# Reading a minibinder's interface with a Parcubacteria AAA+ ATPase domain protein

The starting design is a helical minibinder of 86 residues, set against an AAA+ ATPase domain-containing protein from the Parcubacteria group. All structures and binding effects described here are inferred by computation, not observed in experiments.

Target sequence: MSILILTGPAGSGKNTIAAVLSKRRAKCAVIDIDNVRQMLVQPHKAPWDGEEGHQQQILGVGNGCVLAKNFIQNGCDVLILDVLSNETLSLYKKLLPLHAPIVALLLPTLEEIKKRNATRPQMITTDQIALIYKSQEILKGYDQKIDTTKLSAEEVAEKLNVFF

Starting binder: SSKFQQAMIIQIYADVAIDAGDLDADEASAMAREVYSELEALGDDNLSEDIVLKVLFDYLVEQGIDEDEINATADEYRDLLKEALQ

The two are predicted to dock like this:
Amino acid sequence: MSILILTGPAGSGKNTIAAVLSKRRAKCAVIDIDNVRQMLVQPHKAPWDGEEGHQQQILGVGNGCVLAKNFIQNGCDVLILDVLSNETLSLYKKLLPLHAPIVALLLPTLEEIKKRNATRPQMITTDQIALIYKSQEILKGYDQKIDTTKLSAEEVAEKLNVFF
Amino acid sequence: SSKFQQAMIIQIYADVAIDAGDLDADEASAMAREVYSELEALGDDNLSEDIVLKVLFDYLVEQGIDEDEINATADEYRDLLKEALQ
Repeated sequence: MSILILTGPAGSGKNTIAAVLSKRRAKCAVIDIDNVRQMLVQPHKAPWDGEEGHQQQILGVGNGCVLAKNFIQNGCDVLILDVLSNETLSLYKKLLPLHAPIVALLLPTLEEIKKRNATRPQMITTDQIALIYKSQEILKGYDQKIDTTKLSAEEVAEKLNVFF
Repeated sequence: SSKFQQAMIIQIYADVAIDAGDLDADEASAMAREVYSELEALGDDNLSEDIVLKVLFDYLVEQGIDEDEINATADEYRDLLKEALQ
């Protein structure tokens, strides 16, 4: 049983690639941390929205790890989808010390990210998308980085299959 | 928005503390918010990356973290910080 964490900016393909990877496994859970954070409804704050927003981000990582451990104990492989910082990547490793999660960064070009996000509902501005992209470019501690610009979800999943 | 800029500065502070200071996530988060409070106390309307990084540098030096390590790590974040301050 293994844990794979997929990071990358919105539009990097995390959900699409997770769907392909999960179908290749006998039992697989996909934990989208955005959905985990939505379970806290009053108050609900974006990660950048003050101290409460940051505390909710940290709580989301913690709850995601609780779910991941439970799925592993019940014979499931686990995919975690989360946009990481050095802080949250460090926290995943602290909370999953016996599971040795593999971290993959999905990072297409900035131009491709802007294109993909232009056709989707947006919670952040184009400038904020660029800032998040740059934060992912300098992220440390991941195990693999994949430029997904010209790769299909199946091709990306094949590259990740050796870790999962 | 000012909240997004604040969050980016705090994230950079925490990330540098982890990288240069070998702090765990909880320590780095608490430190980053303290350093941000010191930055706000300056009362500057126009933050530069030099001012933002100097507040962090002075704090981390007081914690006993190596100056060369702080500078090398902080230099990796200068472009991101400059973008966040625009």

The binder meets the target with helices 1, 2 and 4. Near the start of helix 1, F4 nestles among the target's W48, Q128, L131 and I132, while K3 pairs with the target's D49. Further along, D15 hydrogen-bonds to the target backbone at N86 and E87, I18 leans on those same residues, and D19 reaches the target's K140.

On helix 2, the binder's A25 and S29 face the target's E87, D26 pairs with its K94, and R33 meets its E51 and H54. Helix 4 lays L80 across the target's L131, K134, S135 and I138, flanked by salt bridges from E76 to target K140 and from E83 to target K134.

Each variant is built on the current lead, the best design up to that point, and is judged against it.

## Helices 1 and 2

The model estimates that S29D leaves binding about where it was. The binder's serine hydrogen-bonds to the target's E87, whereas the aspartate turns to the target's H54, resting against it and forming a hydrogen bond there. That puts a negative charge near E87, and the binder's D15 also loses its bonds to the target backbone. Gains and losses plausibly cancel, and the starting design remains the lead.

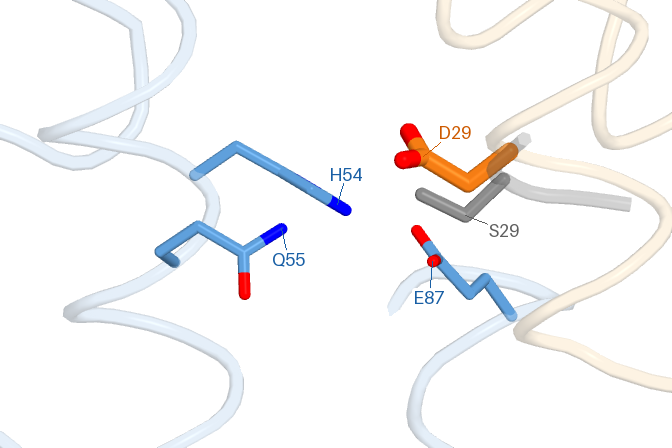
S29D beside the target's H54, Q55 and E87, with the old side chain in gray, the new one in orange and target residues in blue. Dashes in these pictures mark polar contacts in a single prediction; the text goes by what most predictions agree on, which may be fewer bonds.

For the variant K3Y/F4R/D15S, predicted affinity falls relative to the lead. The model cannot place this binder reliably, so there are no new contacts to read. The swaps remove the lysine that pairs with target D49, put a charge where phenylalanine sat among largely greasy neighbours, and shorten the side chain facing target N86. Any of these could hurt, and we cannot apportion the blame. None is kept.

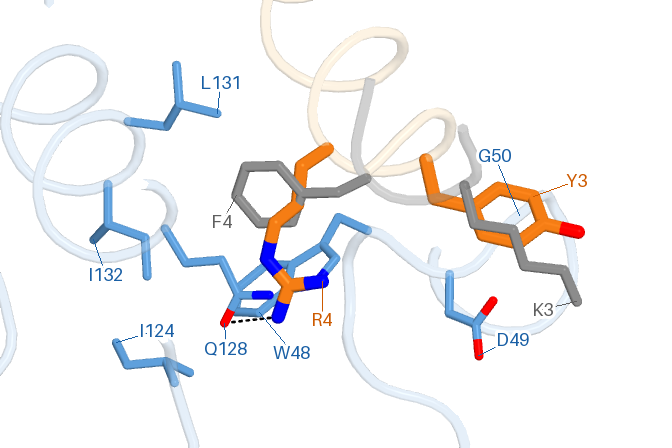
F4R and K3Y with the surrounding target residues, including W48, D49, Q128, L131 and I132.

Consider V16L, which the model expects to improve binding. Neither valine nor leucine makes a consistent contact with the target in this comparison. The differences lie nearby: the binder's D15 gains contact with target S85 and a backbone hydrogen bond to N86, and its A25 now touches target S90. Leucine favors a helix more than the β-branched valine does, so it may help helix 1 settle, though that is an inference. V16L is carried forward.

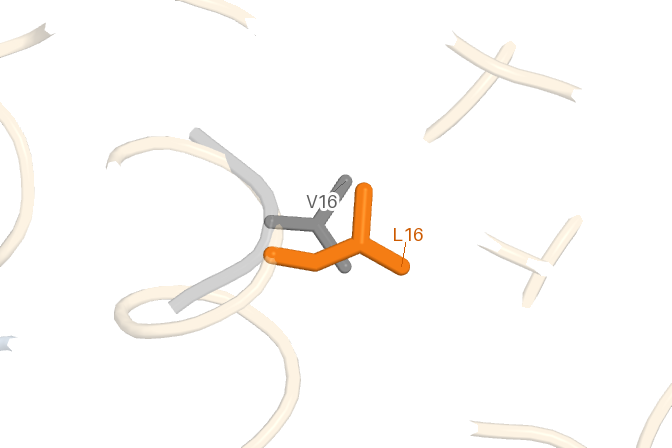
V16L on the binder, with no target residue near enough to be drawn.

Compared with the current lead, A25K gives much looser predicted binding. The alanine fits closely against the target's E87, S90 and L91, and with lysine in its place no dependable pose emerges. A positive charge next to E87 might look attractive, but there is probably too little room for a long side chain, and the target's own K94 is nearby. The alanine stays.

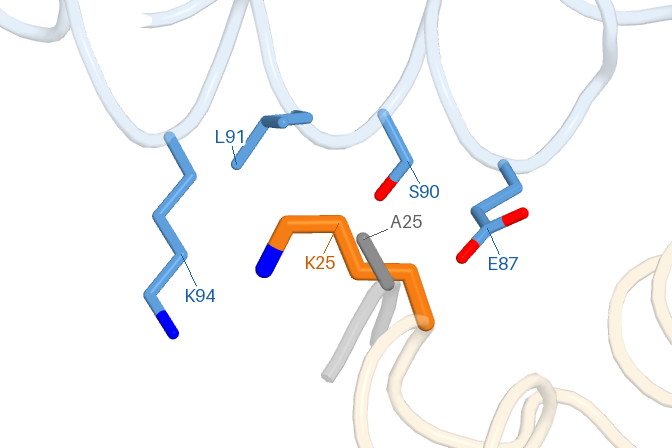
A25K among the target's E87, S90, L91 and K94.

Next comes S29D again, now alongside L16, and predicted affinity improves. As before, the aspartate gives up the serine's bond to target E87, bonds to and rests against target H54, and tolerates a like charge close by. The binder's A25 loses touch with target S90 and L91, and its R33 loses a salt bridge to target E51.

This time, however, D15 keeps its backbone bonds, which may be why the same swap now pays off. A swap's value can depend on the rest of the sequence. D29 joins the lead.

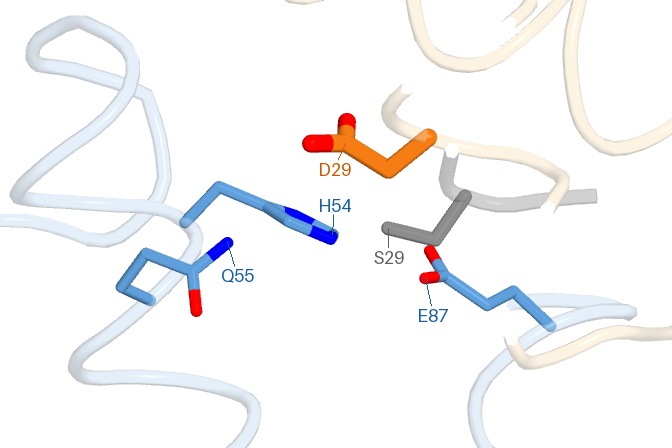
S29D in the binder carrying L16, with the target's H54, Q55 and E87.

With I18H, computed affinity drops far below that of the lead. The isoleucine lies against the target's N86 and E87, and the histidine variant has no trustworthy placement. Those target residues are polar, but their side-chain stems and backbone still offer a surface for an aliphatic group to cover. A flat, polar ring probably fits that surface poorly, and I18 is retained.

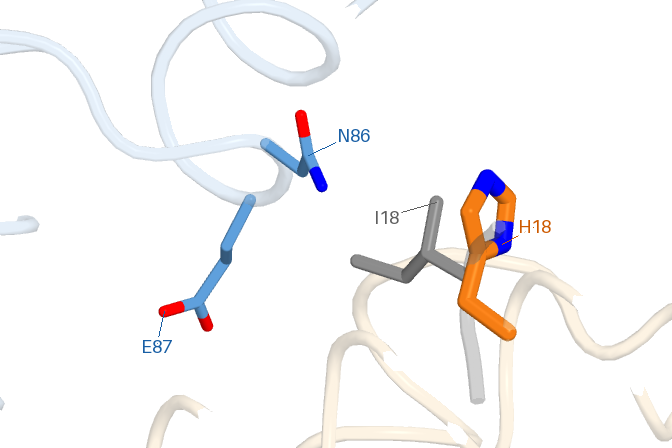
I18H next to the target's N86 and E87.

## Helix 4 and the H54 contact

The model estimates that E76Y weakens binding. The binder's glutamate forms a salt bridge with target K140, while the tyrosine lies against I138 and K140 and hydrogen-bonds to the backbone of I138. Elsewhere, the binder's D19 pairs with K140 and its Q11 bonds to target E87, but L80 loses contact with target L131.

On paper this is a respectable interface, so the contacts do not readily explain the decline. The lost charge pair or the shift at L80 may outweigh the additions. The swap is dropped.

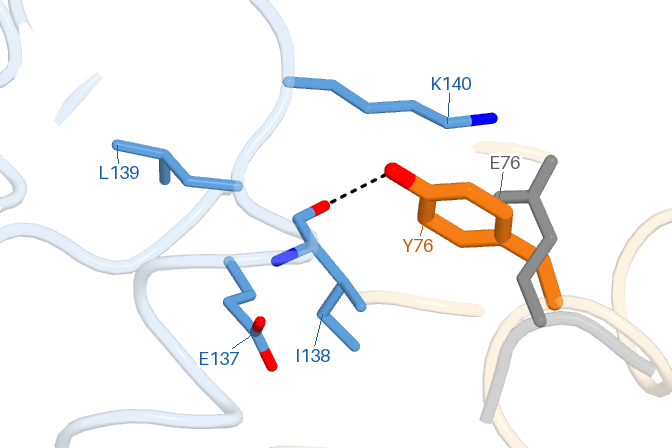
E76Y beside the target's E137, I138, L139 and K140.

The variant A7G/I51V/L80I raises predicted affinity over the current lead. All three positions are the binder's. Glycine at 7 only grazes the target's W48, which alanine had rested against, and position 51, on helix 3, stays away from the interface. Isoleucine at 80 keeps target K134, S135 and I138 but releases L131, which the binder's A84 picks up. The salt bridge from binder D24 to target K94 disappears.

Helix 4 may be seated a little better, but no single swap can take the credit. All three are carried forward.

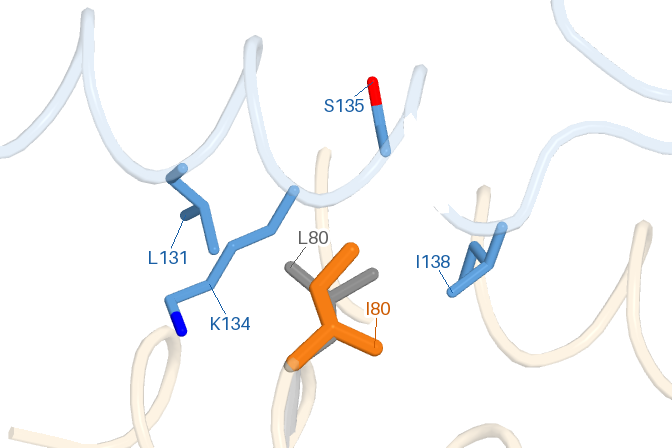
L80I against the target's L131, K134, S135 and I138.

Now take the reversal D29S, which is predicted to worsen binding. Serine recovers the hydrogen bond to target E87 and gives up H54. The binder's K3, Q6 and I10 gain contacts around target G50 and E51, but M8 leaves target L131, and D15 loses its contact with S85 and a backbone bond to N86.

In this setting, engaging H54 seems worth more than avoiding the like charge at E87, perhaps because it holds helix 1 in a better position. The lead keeps D29.

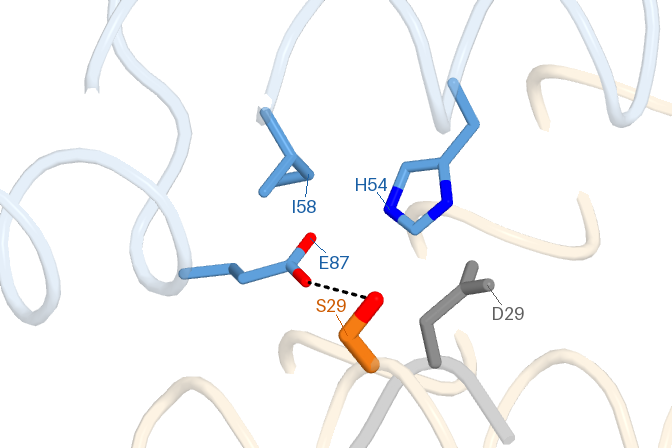
D29S with the target's H54, I58 and E87.

## The W48 patch and the binder's periphery

Set against the lead, F4G produces far weaker predicted binding. The phenylalanine fills the space between the target's W48, Q128, L131 and I132, and without it the model finds no convincing arrangement of the pair. Glycine leaves that surface uncovered and also makes a helix more flexible. This lone swap suggests that F4 is an anchor, and the phenylalanine stays.

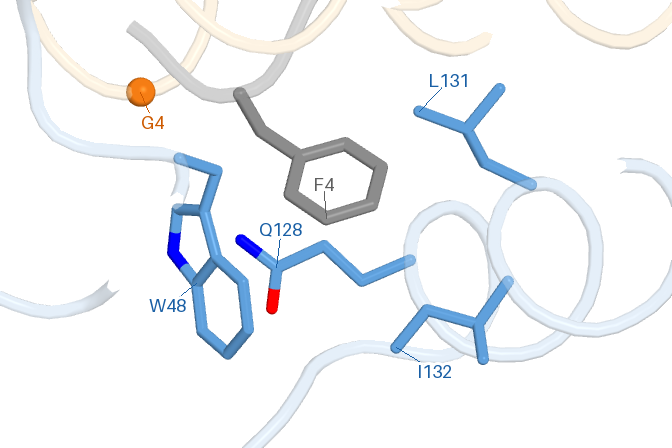
F4G at the patch formed by the target's W48, Q128, L131 and I132.

For L47P, in a binder loop, computed affinity goes up. Neither residue has a lasting contact with the target, and the only gain at the interface is some distance away, where the binder's A84 meets target K134. Proline restricts the backbone and could stiffen the loop in a useful shape, but the contacts alone say little about the cause. L47P enters the lead.

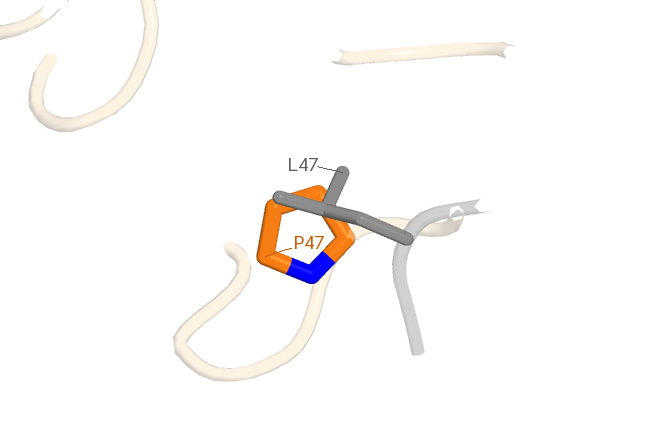
L47P, with the old binder laid onto the new pose and no target residue close enough to be drawn.

K3R/F4Y/A32L comes out below the current lead in predicted affinity. Arginine preserves the salt bridge to target D49, but trades contact with W48 for G50 and approaches the target's positively charged K45. Tyrosine keeps target W48 and Q128 but shifts toward A46 and P47, leaving L131 and I132. Leucine at 32 touches target H54, as alanine did.

The binder's Q5 and M8 pick up contacts around the same patch, evidently without making up the difference. The ring's departure from the aliphatic pair is a plausible cost, although the three swaps cannot be separated. All are discarded.

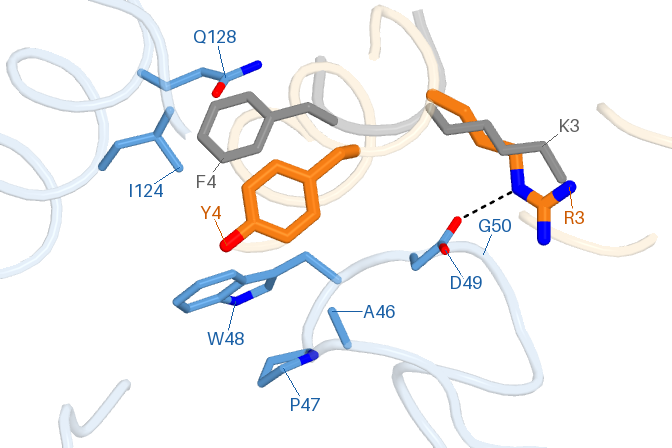
F4Y and K3R near the target's A46, P47, W48, D49, G50 and Q128.

The model finds that D26E makes essentially no difference to binding. The binder's aspartate forms a salt bridge with target K94, while the longer glutamate holds no persistent contact. Charge pairs at an exposed rim compete with water and often contribute little, which would fit this result. The lead is unchanged.

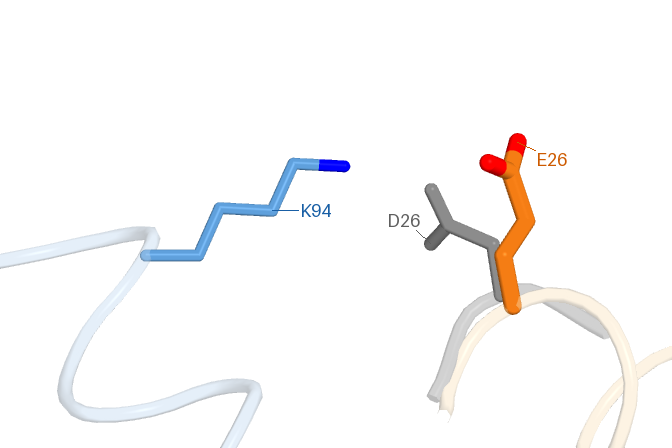
D26E opposite the target's K94.

With the variant F4M, predicted affinity decreases. Methionine still reaches the target's W48, Q128 and I132 but misses L131, and the binder's A84 slips off target K134. A flexible hydrophobic chain seems to fill the patch less completely than a rigid ring, though it costs much less than glycine does. F4 is kept.

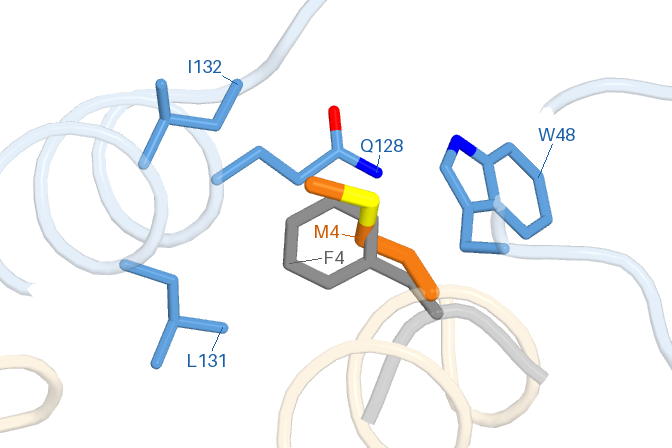
F4M among the target's W48, Q128, L131 and I132.

## The N86 contact and the end of helix 4

Consider D15H, which is expected to worsen binding severely. The binder's aspartate sits against target S85 and N86 and hydrogen-bonds to the N86 backbone. Histidine still bonds to N86, but leaves S85 and extends toward target I138 and L139, bonding to the backbone of I138. Meanwhile the binder's I12 and L16, which both touch I138 in the current lead, lose that contact, and Y36 comes away from target H54.

The ring appears to gain its contacts by displacing its neighbours. A compact carboxylate probably suits the exposed backbone here better, and D15 remains.

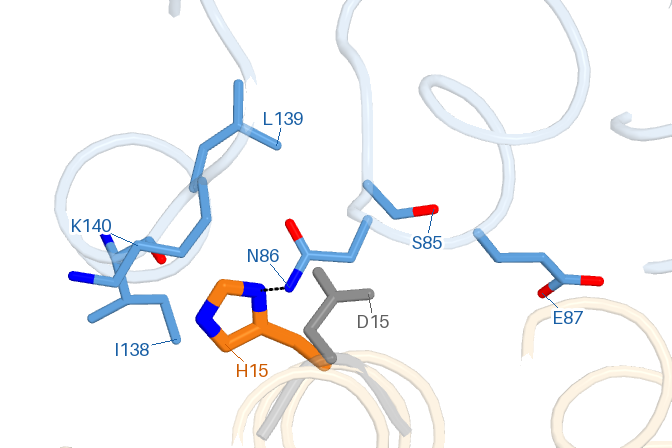
D15H between the target's S85, N86 and E87 and its I138, L139 and K140.

Compared with the lead, L85V in the binder yields roughly equivalent predicted binding. Both side chains touch target D127. The binder's M8 gains target I132 and its I12 gains L131 and S135, while Y36 loses target H54 and A84 loses K134. This position near the chain's end seems to accept either aliphatic residue, and the swap is not adopted.

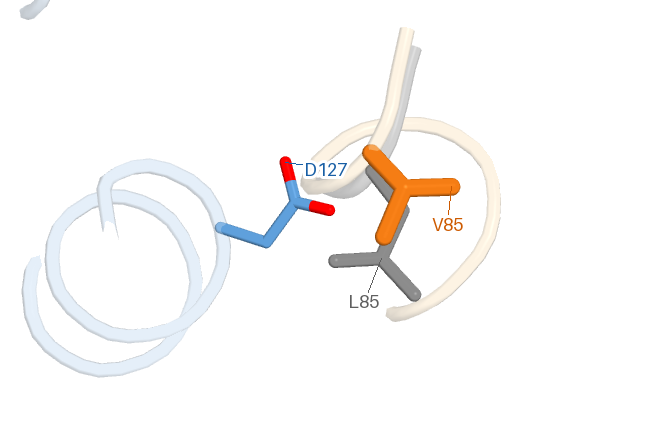
L85V beside the target's D127.

## The final design

The best design overall carries A7G/V16L/S29D/L47P/I51V/L80I. It is predicted to bind far better than the starting design, and its modelled interface is a confident one.

Final binder: SSKFQQGMIIQIYADLAIDAGDLDADEADAMAREVYSELEALGDDNPSEDVVLKVLFDYLVEQGIDEDEINATADEYRDILKEALQ

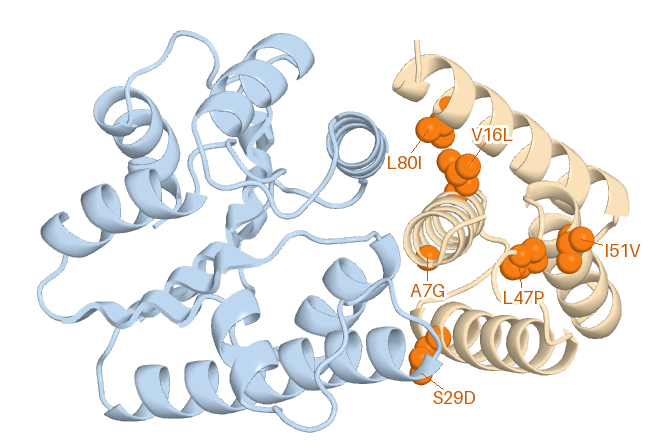
The whole final complex, with the target in pale blue, the binder in pale orange and the side chains that differ from the start as orange spheres.

## What this target wants from a binder

The predictions favor phenylalanine at binder position 4, spanning the target's W48, Q128, L131 and I132, with methionine a poorer substitute and glycine a very poor one. Around the target's S85, N86 and E87, they favor a compact aspartate at 15, an aliphatic isoleucine at 18 and a small alanine at 25. Histidine at 15 or 18 and lysine at 25 are swaps to avoid.

Once L16 is present, the model prefers aspartate to serine at binder position 29, where it engages target H54. Helix 4 in the best design covers the target's L131 and K134 with I80 and A84 between them, and glutamate is favored over tyrosine at 76. Binder positions 26 and 85 tolerate the conservative swaps tried.

Finally, the predictions reward leucine at 16 and proline at 47, neither of which held a contact with the target when introduced. They favor a binder that keeps its close-fitting anchors well seated over one that adds bulk to collect new contacts.